Side-chain changes in a minibinder against a GNAT family N-acetyltransferase

The target was a GNAT family N-acetyltransferase from Streptomycetaceae, and the sequence used may be just one domain of the protein. The site ran along its N-terminal strand and took in neighbouring loops and part of a helix.

Target sequence: MAEVFLRRLTRWQAEAQREAVADLYVEAYRGPSGEEFRERGAFLQRFAEHIQRPGFEMVIASDPALVGCAYGFPAERDGRLWQGFNGQIPRELEELTASGQVFVVAELMVLPTHRRGHVATRLQETLLLRSSAAMVVTLVDTANGAARSAVRAWGWQPTGRLLRSDDGEPEREAWSRGLAH

Starting minibinder, 93 residues: GLFALLRKVAKSIRQLKAILREDQAELPMLARMMELNRRYGDPGSRAARELARALADRREEVKGYVPEVERMIRGYKEHYREVQRQIAEALAQ

A model of the two together, with the target as the first chain:
């Protein structure tokens, strides 16, 4: 029996689902202090901006309630994605960014109750299935070993670290993979 | 208990029916957009050709979702009937 159903959403469907996606965000990253409620509003603001990005793509997983999602968009050509990059950005990656050929996976999240069913892998594969980008990138919190293990298992390669200017923000690693056409 | 399970299954059916309605409503909208692009689009332009391809791809994608959701609804309806039978058996004791 197929318990988890994946589907791609249009931009308008994604906007209509924004409160459910924010609830998913809170549940997926629930901490012991309840700080995710403060972050919910920040997430909604980021999500509203992300939905409007040209080339926005989103896939959700349902059982039958929302249990996971992944979404992304092409990186801005001005290289804003790489702000804070420690050292030199590889030349190929800089050129691909400037030419609009880098797709960013901005969020990939799955409820704890569904993490053993390969839902994250299915979301990642489905999200990227139709991509015309030459490369995909995601930023992984350096403390998130499960996320690092997942991207490594998917064949992604570490690209470098991004330092944050805001105190208390975790350092993140960029992971990337070439997309064959 | 059994009544709580029945309510959960009923909720799942309602959620799936809402998804099915959304998919079924999208199909005629896509057909309309495809017709407008064919009728009023510039057939020589890259933009019109890319839009036609994108609309056709989305239509096939949504067409594929409908039977999957319908199958899930049927399965949940059978589960609902089974839970009803279990409730009837429990009340007969």
């Amino acid at each position: 029996m197929a318990e988890v159903f994946l589907r791609r959403l249009t931009r308008w469907q994604a906007e209509a689902q924004r409160e459910a996606v924010a609830d998913l965000y809170v549940e997926a990253y629930r901490g012991p202090s309840g700080e995710e409620f403060r972050e919910r509003g920040a997430f909604l603001q980021r999500f509203a901006e992300h939905i409007q990005r040209p080339g926005f793509e989103m896939v959700i997983a349902s059982d039958p309630a929302l249990v996971g999602c992944a979404y992304g968009f092409p990186a801005e050509r001005d290289g804003r994605l790489w702000q804070g990059f420690n050292g030199q950005i590889p030349r190929e990656l800089e050129e691909l960014t400037a030419s609009g050929q880098v797709f960013v996976v901005a969020e990939l999240m799955v409820l704890p109750t569904h993490r053993r069913g390969h839902v994250a892998t299915r979301l990642q594969e489905t999200l990227l299935l139709r991509s015309s980008a030459a490369m995909v990138v995601t930023l992984v919190d350096t403390a998130n070993g499960a996320a690092r293990s997942a991207v490594r298992a998917w064949g992604w390669q570490p690209t470098g670290r991004l330092l944050r200017s805001d105190d208390g923000e975790p350092e993140r690693e960029a992971w990337s993979r070439g997309l064959a056409h | 208990g059994l009544f709580a399970l029945l309510r959960k299954v009923a909720k799942s059916i309602r959620q799936l029916k809402a998804i099915l309605r959304e998919d079924q409503a999208e199909l005629p909208m896509l057909a309309r957009m495809m017709e407008l692009n064919r009728r009023y689009g510039d057939p020589g332009s890259r933009a019109a050709r890319e839009l036609a391809r994108a609309l056709a791809d989305r239509r096939e994608e949504v067409k594929g979702y409908v039977p999957e959701v319908e199958r899930m609804i049927r399965g949940y309806k059978e589960h609902y009937r089974e839970v009803q039978r279990q409730i009837a058996e429990a009340l007969a004791q």

All structures and binding effects described here were computed, not measured.

The starting binder met the target with two helices. From helix 1, Ser12 and Leu16 rested against target Pro64, Ile19 and Glu22 met target Arg7, and Glu26 hydrogen bonded to target Gln13. From helix 2, Arg58, Glu61 and Tyr65 gathered around target Arg8, while Tyr65, Glu68, Val69 and Met72 covered target Phe5, and Tyr76 touched target Pro64. Each mutant was made from, and compared with, the best design at that point, which I call the parent. All changes were in the binder.

Ser12Tyr/Glu61Asn/Met72Leu ranked far worse than the starting design. In the parent, Ser12 touched target Pro64, Glu61 formed salt bridges with target Arg8 and Arg130, and Met72 lay against target Phe5. The mutant could not be placed on the target reliably, so its contacts were unknown. Losing a negative charge beside two arginines was a plausible cost, but it could not be separated from the other changes.

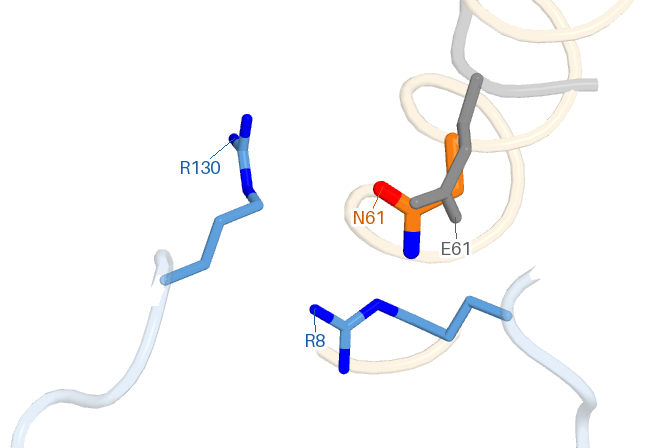
Glu61Asn beside target Arg8 and Arg130, with the old side chain in gray, the new one in orange and target residues in blue. Each close-up shows one of several predicted models, with close polar atoms joined by dashes; a bond that most other predictions lack is treated as absent in the text.

Arg58Lys decreased predicted affinity sharply. The arginine had hydrogen bonded to both the backbone of target Arg8 and target Gln13. Lysine kept the backbone bond and leaned on target Thr10 but lost Gln13, and binder Tyr65 and Glu68 came off target Phe5, despite new contacts elsewhere. Since the charge was unchanged, the site probably favored arginine's longer reach and its several hydrogen bond donors.

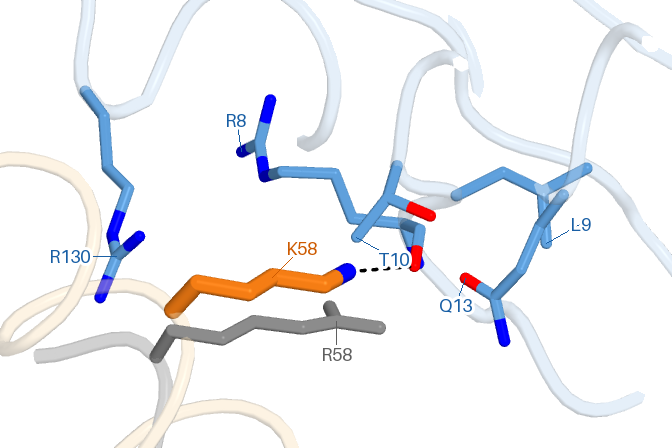
Arg58Lys with target Arg8, Thr10 and Gln13.

Leu16Tyr/Glu22Ala/Arg58Gln ranked worse. Tyr16 sat against target Pro64 as leucine had, while Ala22 gave up the salt bridge to target Arg7, which paired with binder Asp23 instead. Gln58 behaved like the lysine, keeping the bond to the target's Arg8 backbone and trading Gln13 for Thr10. Either lost polar contact could have contributed.

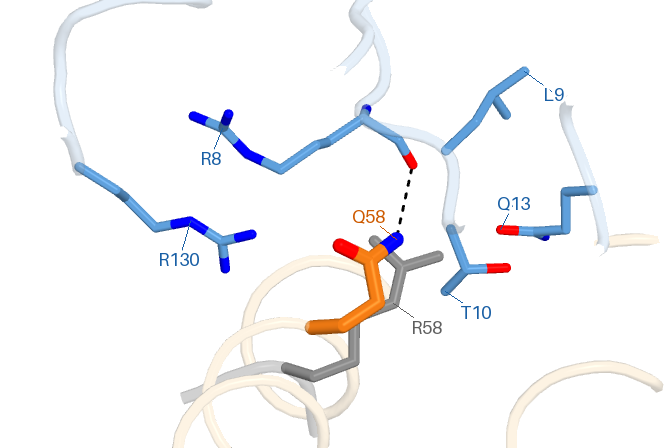
Arg58Gln near target Arg8, Thr10 and Gln13.

With Ser12Tyr/Asp57Gln/Glu61Trp, predicted affinity decreased greatly, and no trustworthy bound structure emerged. Asp57, on helix 2, had only grazed target Arg130, but replacing it along with Glu61 took two acids away from a positive patch. That may have been the problem, although the bulk of tryptophan, or of tyrosine beside target Pro64, could also have mattered.

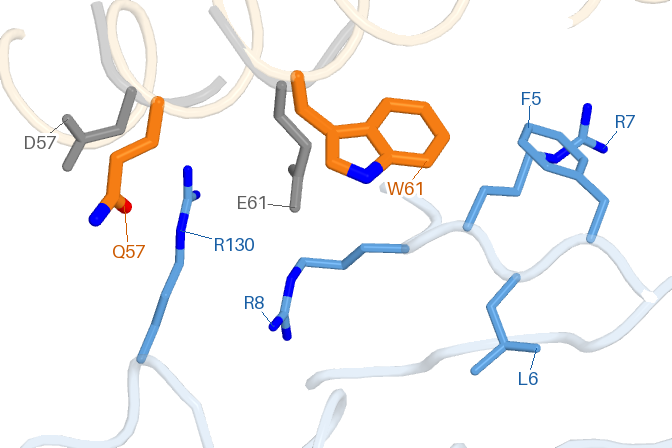
Glu61Trp and Asp57Gln laid onto the parent's pose, with target Arg7, Arg8 and Arg130.

Pro67Lys ranked better and became the parent. Neither residue at this helix 2 position made steady contact with the target. Elsewhere, binder Asp23 gained a salt bridge to target Arg7, and binder Met29 settled against target Trp12. Proline lacks the backbone NH that a helix uses for hydrogen bonding, so the benefit may have come from a more regular helix under the interface residues.

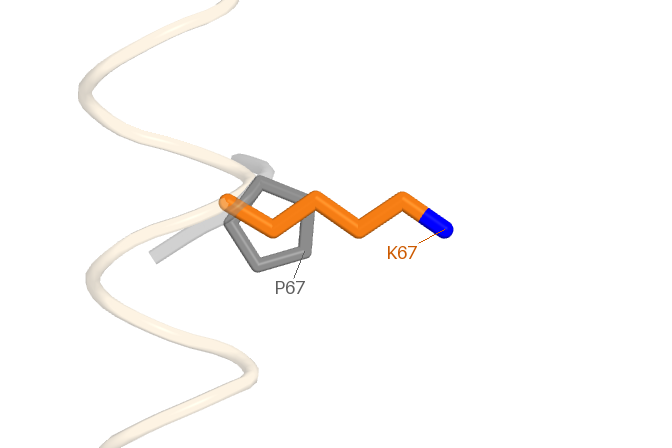
Pro67Lys, with no target residue close enough to draw.

Glu68His left predicted affinity about unchanged. Glutamate had been close to target Glu3, a like charge, whereas histidine hydrogen bonded to it and still touched target Phe5. The chemistry looked more agreeable, and the contacts did not explain why nothing came of it. The parent kept Glu68.

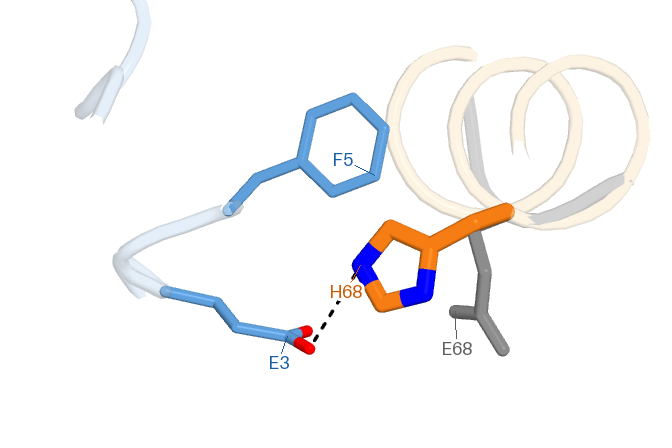
Glu68His beside target Glu3 and Phe5.

Ser12Ala/Asp23Pro/Lys77Glu ranked far worse, with no dependable placement on the target. Ser12 had touched target Pro64, Asp23 had paired with target Arg7, and Lys77, on helix 2, had no lasting target partner. A proline within helix 1 was the natural suspect, since it can distort the backbone, but this mutant did not isolate it.

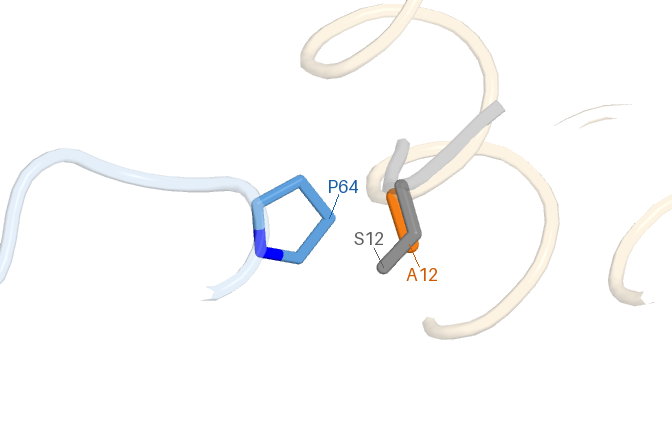
Ser12Ala laid onto the parent's pose, next to target Pro64.

Glu68Tyr/Gly75Leu/Tyr76Trp decreased predicted affinity. Along helix 2, Tyr68 stayed on target Phe5, and position 75 remained out of steady contact. Tyr76 in this parent hydrogen bonded to the backbone of target Met1, whereas tryptophan only rested against that residue. Binder Met72 also left target Phe5, and binder Met29 left target Trp12, suggesting that the larger side chains together had disturbed the fit.

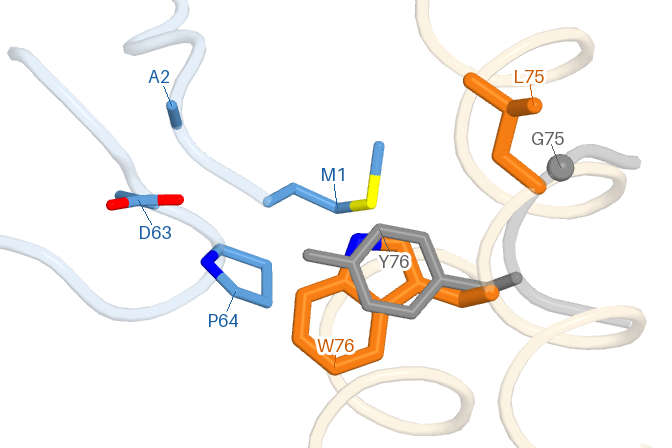
Tyr76Trp and Gly75Leu with target Met1, Ala2, Asp63 and Pro64.

Leu5Glu/Asp23Ile/Glu68His increased predicted affinity, and all three changes joined Lys67 in the new parent. Position 5, early in helix 1, had no steady target contact before or after. Ile23 exchanged the salt bridge to target Arg7 for packing against target Phe5 and Arg7, and His68 again hydrogen bonded to target Glu3. Some packing by binder Ile19, Met29 and Glu61 was lost. Isoleucine plausibly suited the aromatic ring and the arginine's hydrocarbon stem, while binder Glu22 still supplied the countercharge. However, with His68 neutral on its own, the gain could have come from Ile23, Glu5 or the combination.

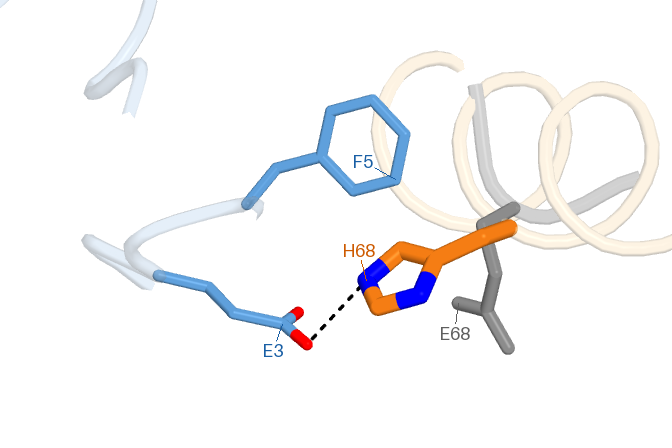
Glu68His in this mutant, with target Glu3 and Phe5.

Glu22Gln/Glu61Pro/Tyr65Met ranked far worse than the new parent, and its bound arrangement was uncertain. The changes removed the acids paired with target Arg7, Arg8 and Arg130 and put a proline into helix 2. They also removed Tyr65, which had lain against target Phe5 and Arg7 while hydrogen bonding to the Arg8 backbone. Methionine can pack, but it has no hydroxyl to offer. Any of these could have been costly.

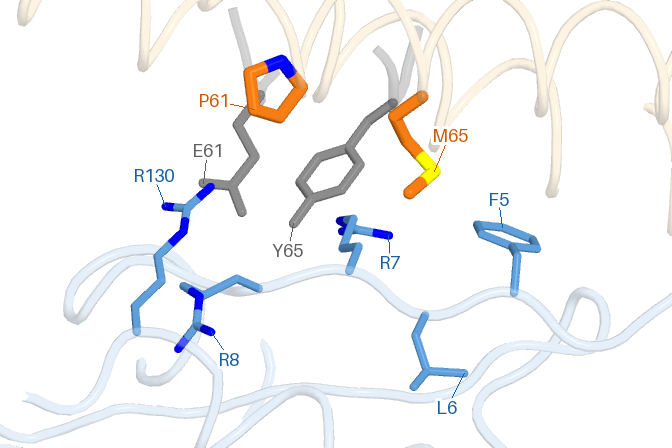
Tyr65Met and Glu61Pro with target Phe5, Arg7, Arg8 and Arg130.

Glu26Asp/Tyr65Lys/Met72Leu brought a large decrease in predicted affinity and gave no reliable complex. In the parent, Glu26 bonded to target Gln13, and Met72 touched target Glu3 and Phe5. Lysine at 65 would have replaced an aromatic ring with a positive charge near target Arg7 and Arg8, a likely mismatch, though one never tested alone.

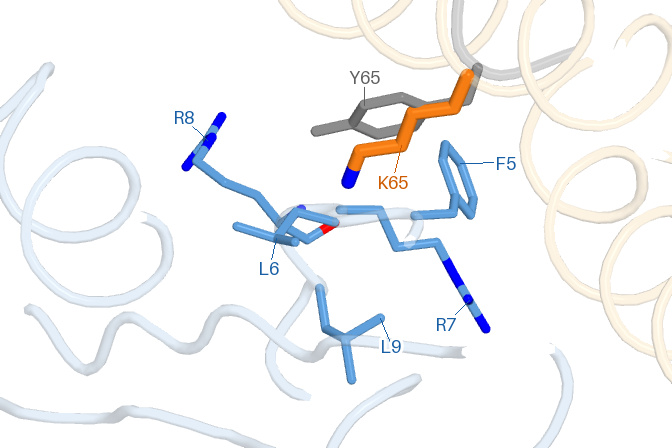
Tyr65Lys laid onto the parent's pose, along target Phe5 to Leu9.

The Ile19Tyr/Glu26Tyr/Arg58Gly mutant ranked far worse and could not be positioned with confidence. Ile19 had only brushed target Phe5, Arg7, Ser62 and Pro64, which did not necessarily mean there was room for tyrosine. The other changes removed the side chains bonded to target Gln13 and the Arg8 backbone, and glycine may also have loosened helix 2.

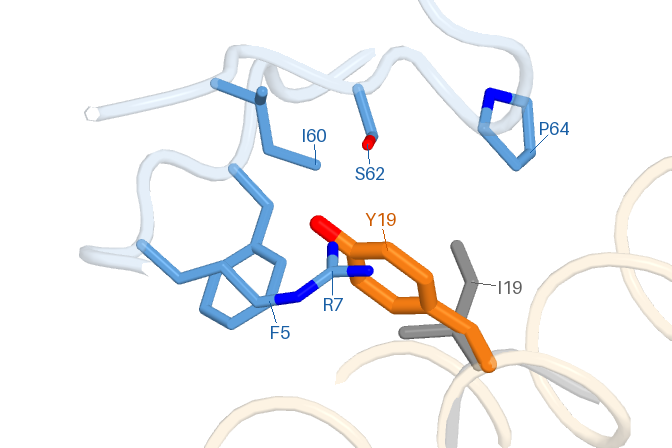
Ile19Tyr laid onto the parent's pose, among target Phe5, Arg7, Ile60, Ser62 and Pro64.

For Leu16Ala/Glu22Gly/Arg58Leu, predicted affinity decreased steeply. Ala16 scarcely reached target Pro64, Gly22 lost the bridge to target Arg7, and Leu58 made none of arginine's hydrogen bonds. Other contacts shifted too: binder Glu26 picked up target Arg7 and binder Tyr76 bonded to target Asp63, but binder Glu61 lost its bridge to target Arg8 and binder His68 its bond to target Glu3. The new contacts apparently did not make up for the old.

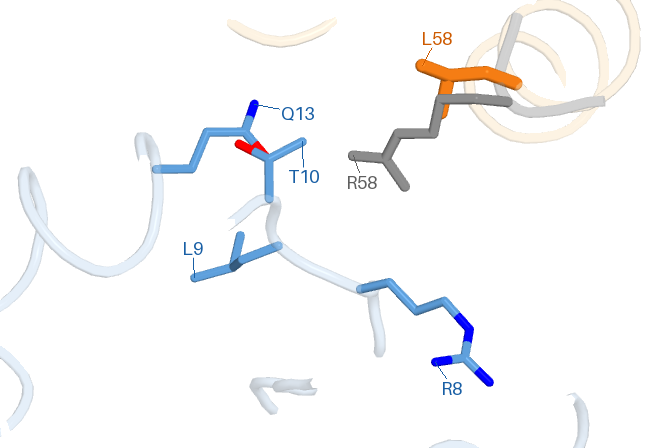
Arg58Leu with target Arg8, Leu9, Thr10 and Gln13.

Glu61Thr ranked worse. The salt bridges to target Arg8 and Arg130 disappeared, and the short, neutral threonine found no steady partner. This single change supported the idea that the arginine pair favored an acid opposite it, although threonine's weaker preference for helices may have added to the cost.

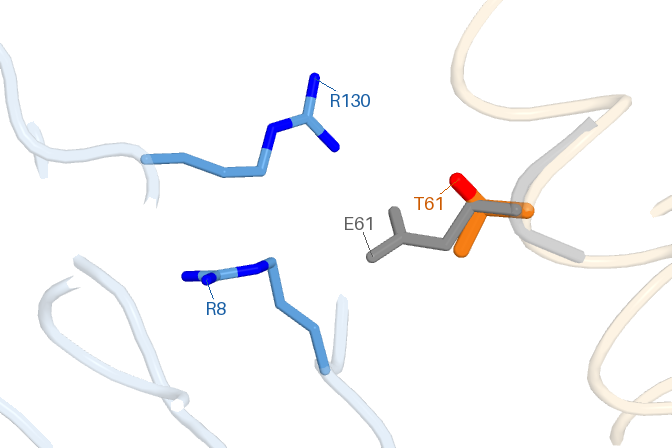
Glu61Thr opposite target Arg8 and Arg130.

His79Gly ranked about level with the parent and was not kept. His79, far along helix 2, had rested on target Met1. Glycine lost that contact, and binder Tyr76 came away from Met1 as well. Packing against the very end of the target chain therefore seemed to contribute little, perhaps because chain ends tend to be mobile.

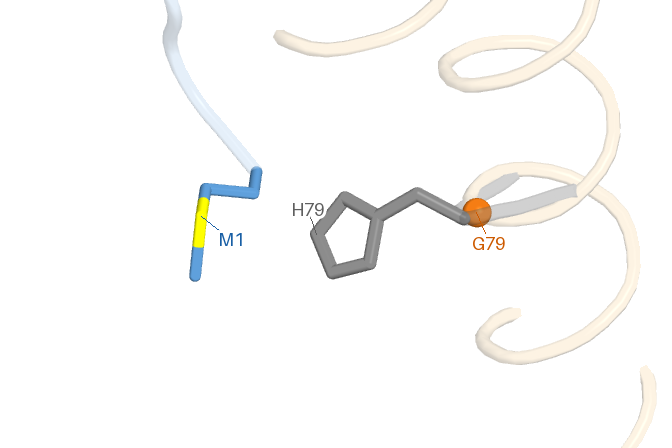
His79Gly next to target Met1.

Glu22Pro decreased predicted affinity. The salt bridge to target Arg7 was gone, and proline made no lasting contact in its place. Binder Glu61 gained packing against target Arg8, and binder Arg71 paired with target Glu3, evidently without compensating. The cost could have reflected the missing charge, strain in helix 1, or both.

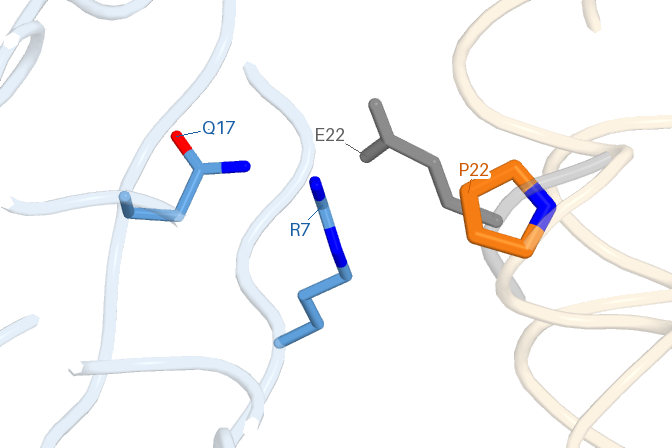
Glu22Pro with target Arg7 and Gln17.

Glu26Asp ranked worse. Aspartate still hydrogen bonded to target Gln13, and binder His68 gained packing against target Glu3, so the contacts did not account for the result. The shorter side chain may have bonded with poorer geometry, or suited the helix less well than glutamate.

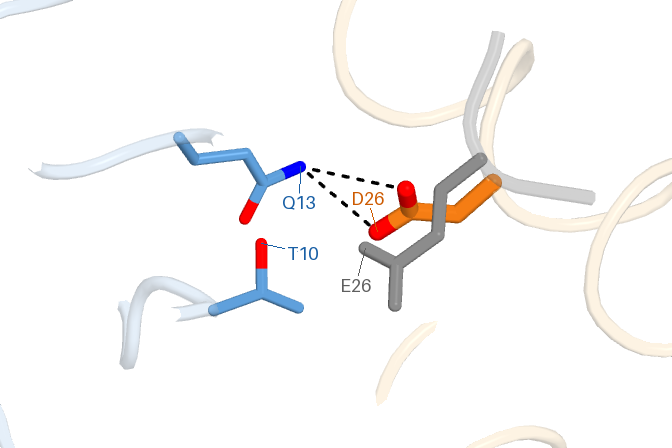
Glu26Asp near target Thr10 and Gln13.

The best design overall was Leu5Glu/Asp23Ile/Pro67Lys/Glu68His. It ranked far better than the start, and its interface was predicted with confidence.

Final sequence: GLFAELRKVAKSIRQLKAILREIQAELPMLARMMELNRRYGDPGSRAARELARALADRREEVKGYVKHVERMIRGYKEHYREVQRQIAEALAQ

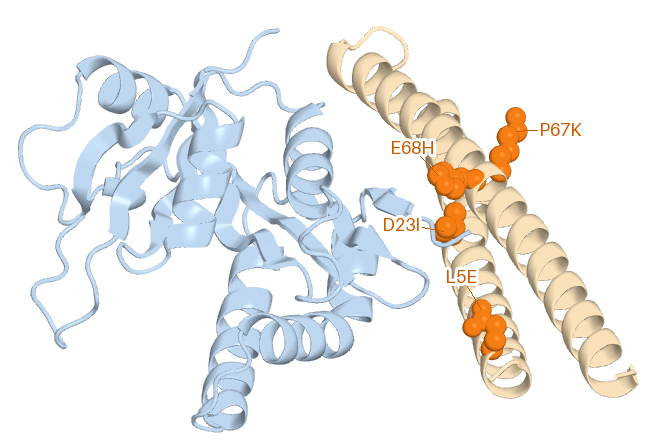
The whole final complex, with the target in pale blue, the binder in pale orange and the side chains that differ from the start as orange spheres.

Taken together, the predictions favored a binder that met the target's arginine-bearing strand with specific polar side chains. The clearest cases, each backed by a single change, were arginine at binder position 58 for the target's Arg8 backbone and Gln13, glutamate at 61 for target Arg8 and Arg130, and glutamate at 26 for target Gln13. Glutamate at 22, facing target Arg7, was also favored, though its only solo replacement was proline. Around target Phe5, the best design placed Ile23, Tyr65, His68, Val69 and Met72, a mostly hydrophobic or aromatic set, while its Ser12, Gln15 and Leu16 covered target Pro64. Support for that packing came mainly from the modelled structure and from combined changes, and packing against target Met1 appeared dispensable.

The predictions went against removing the acids at 22 and 61, and against even conservative swaps such as lysine at 58 or aspartate at 26. Both mutants that replaced Tyr65 ranked far worse, and every mutant that introduced tyrosine or tryptophan ranked lower, always with other changes present. They also favored keeping proline out of the contacting stretches of both helices: each mutant that added one ranked worse, and replacing Pro67 with lysine increased predicted affinity from a position with no steady target contact.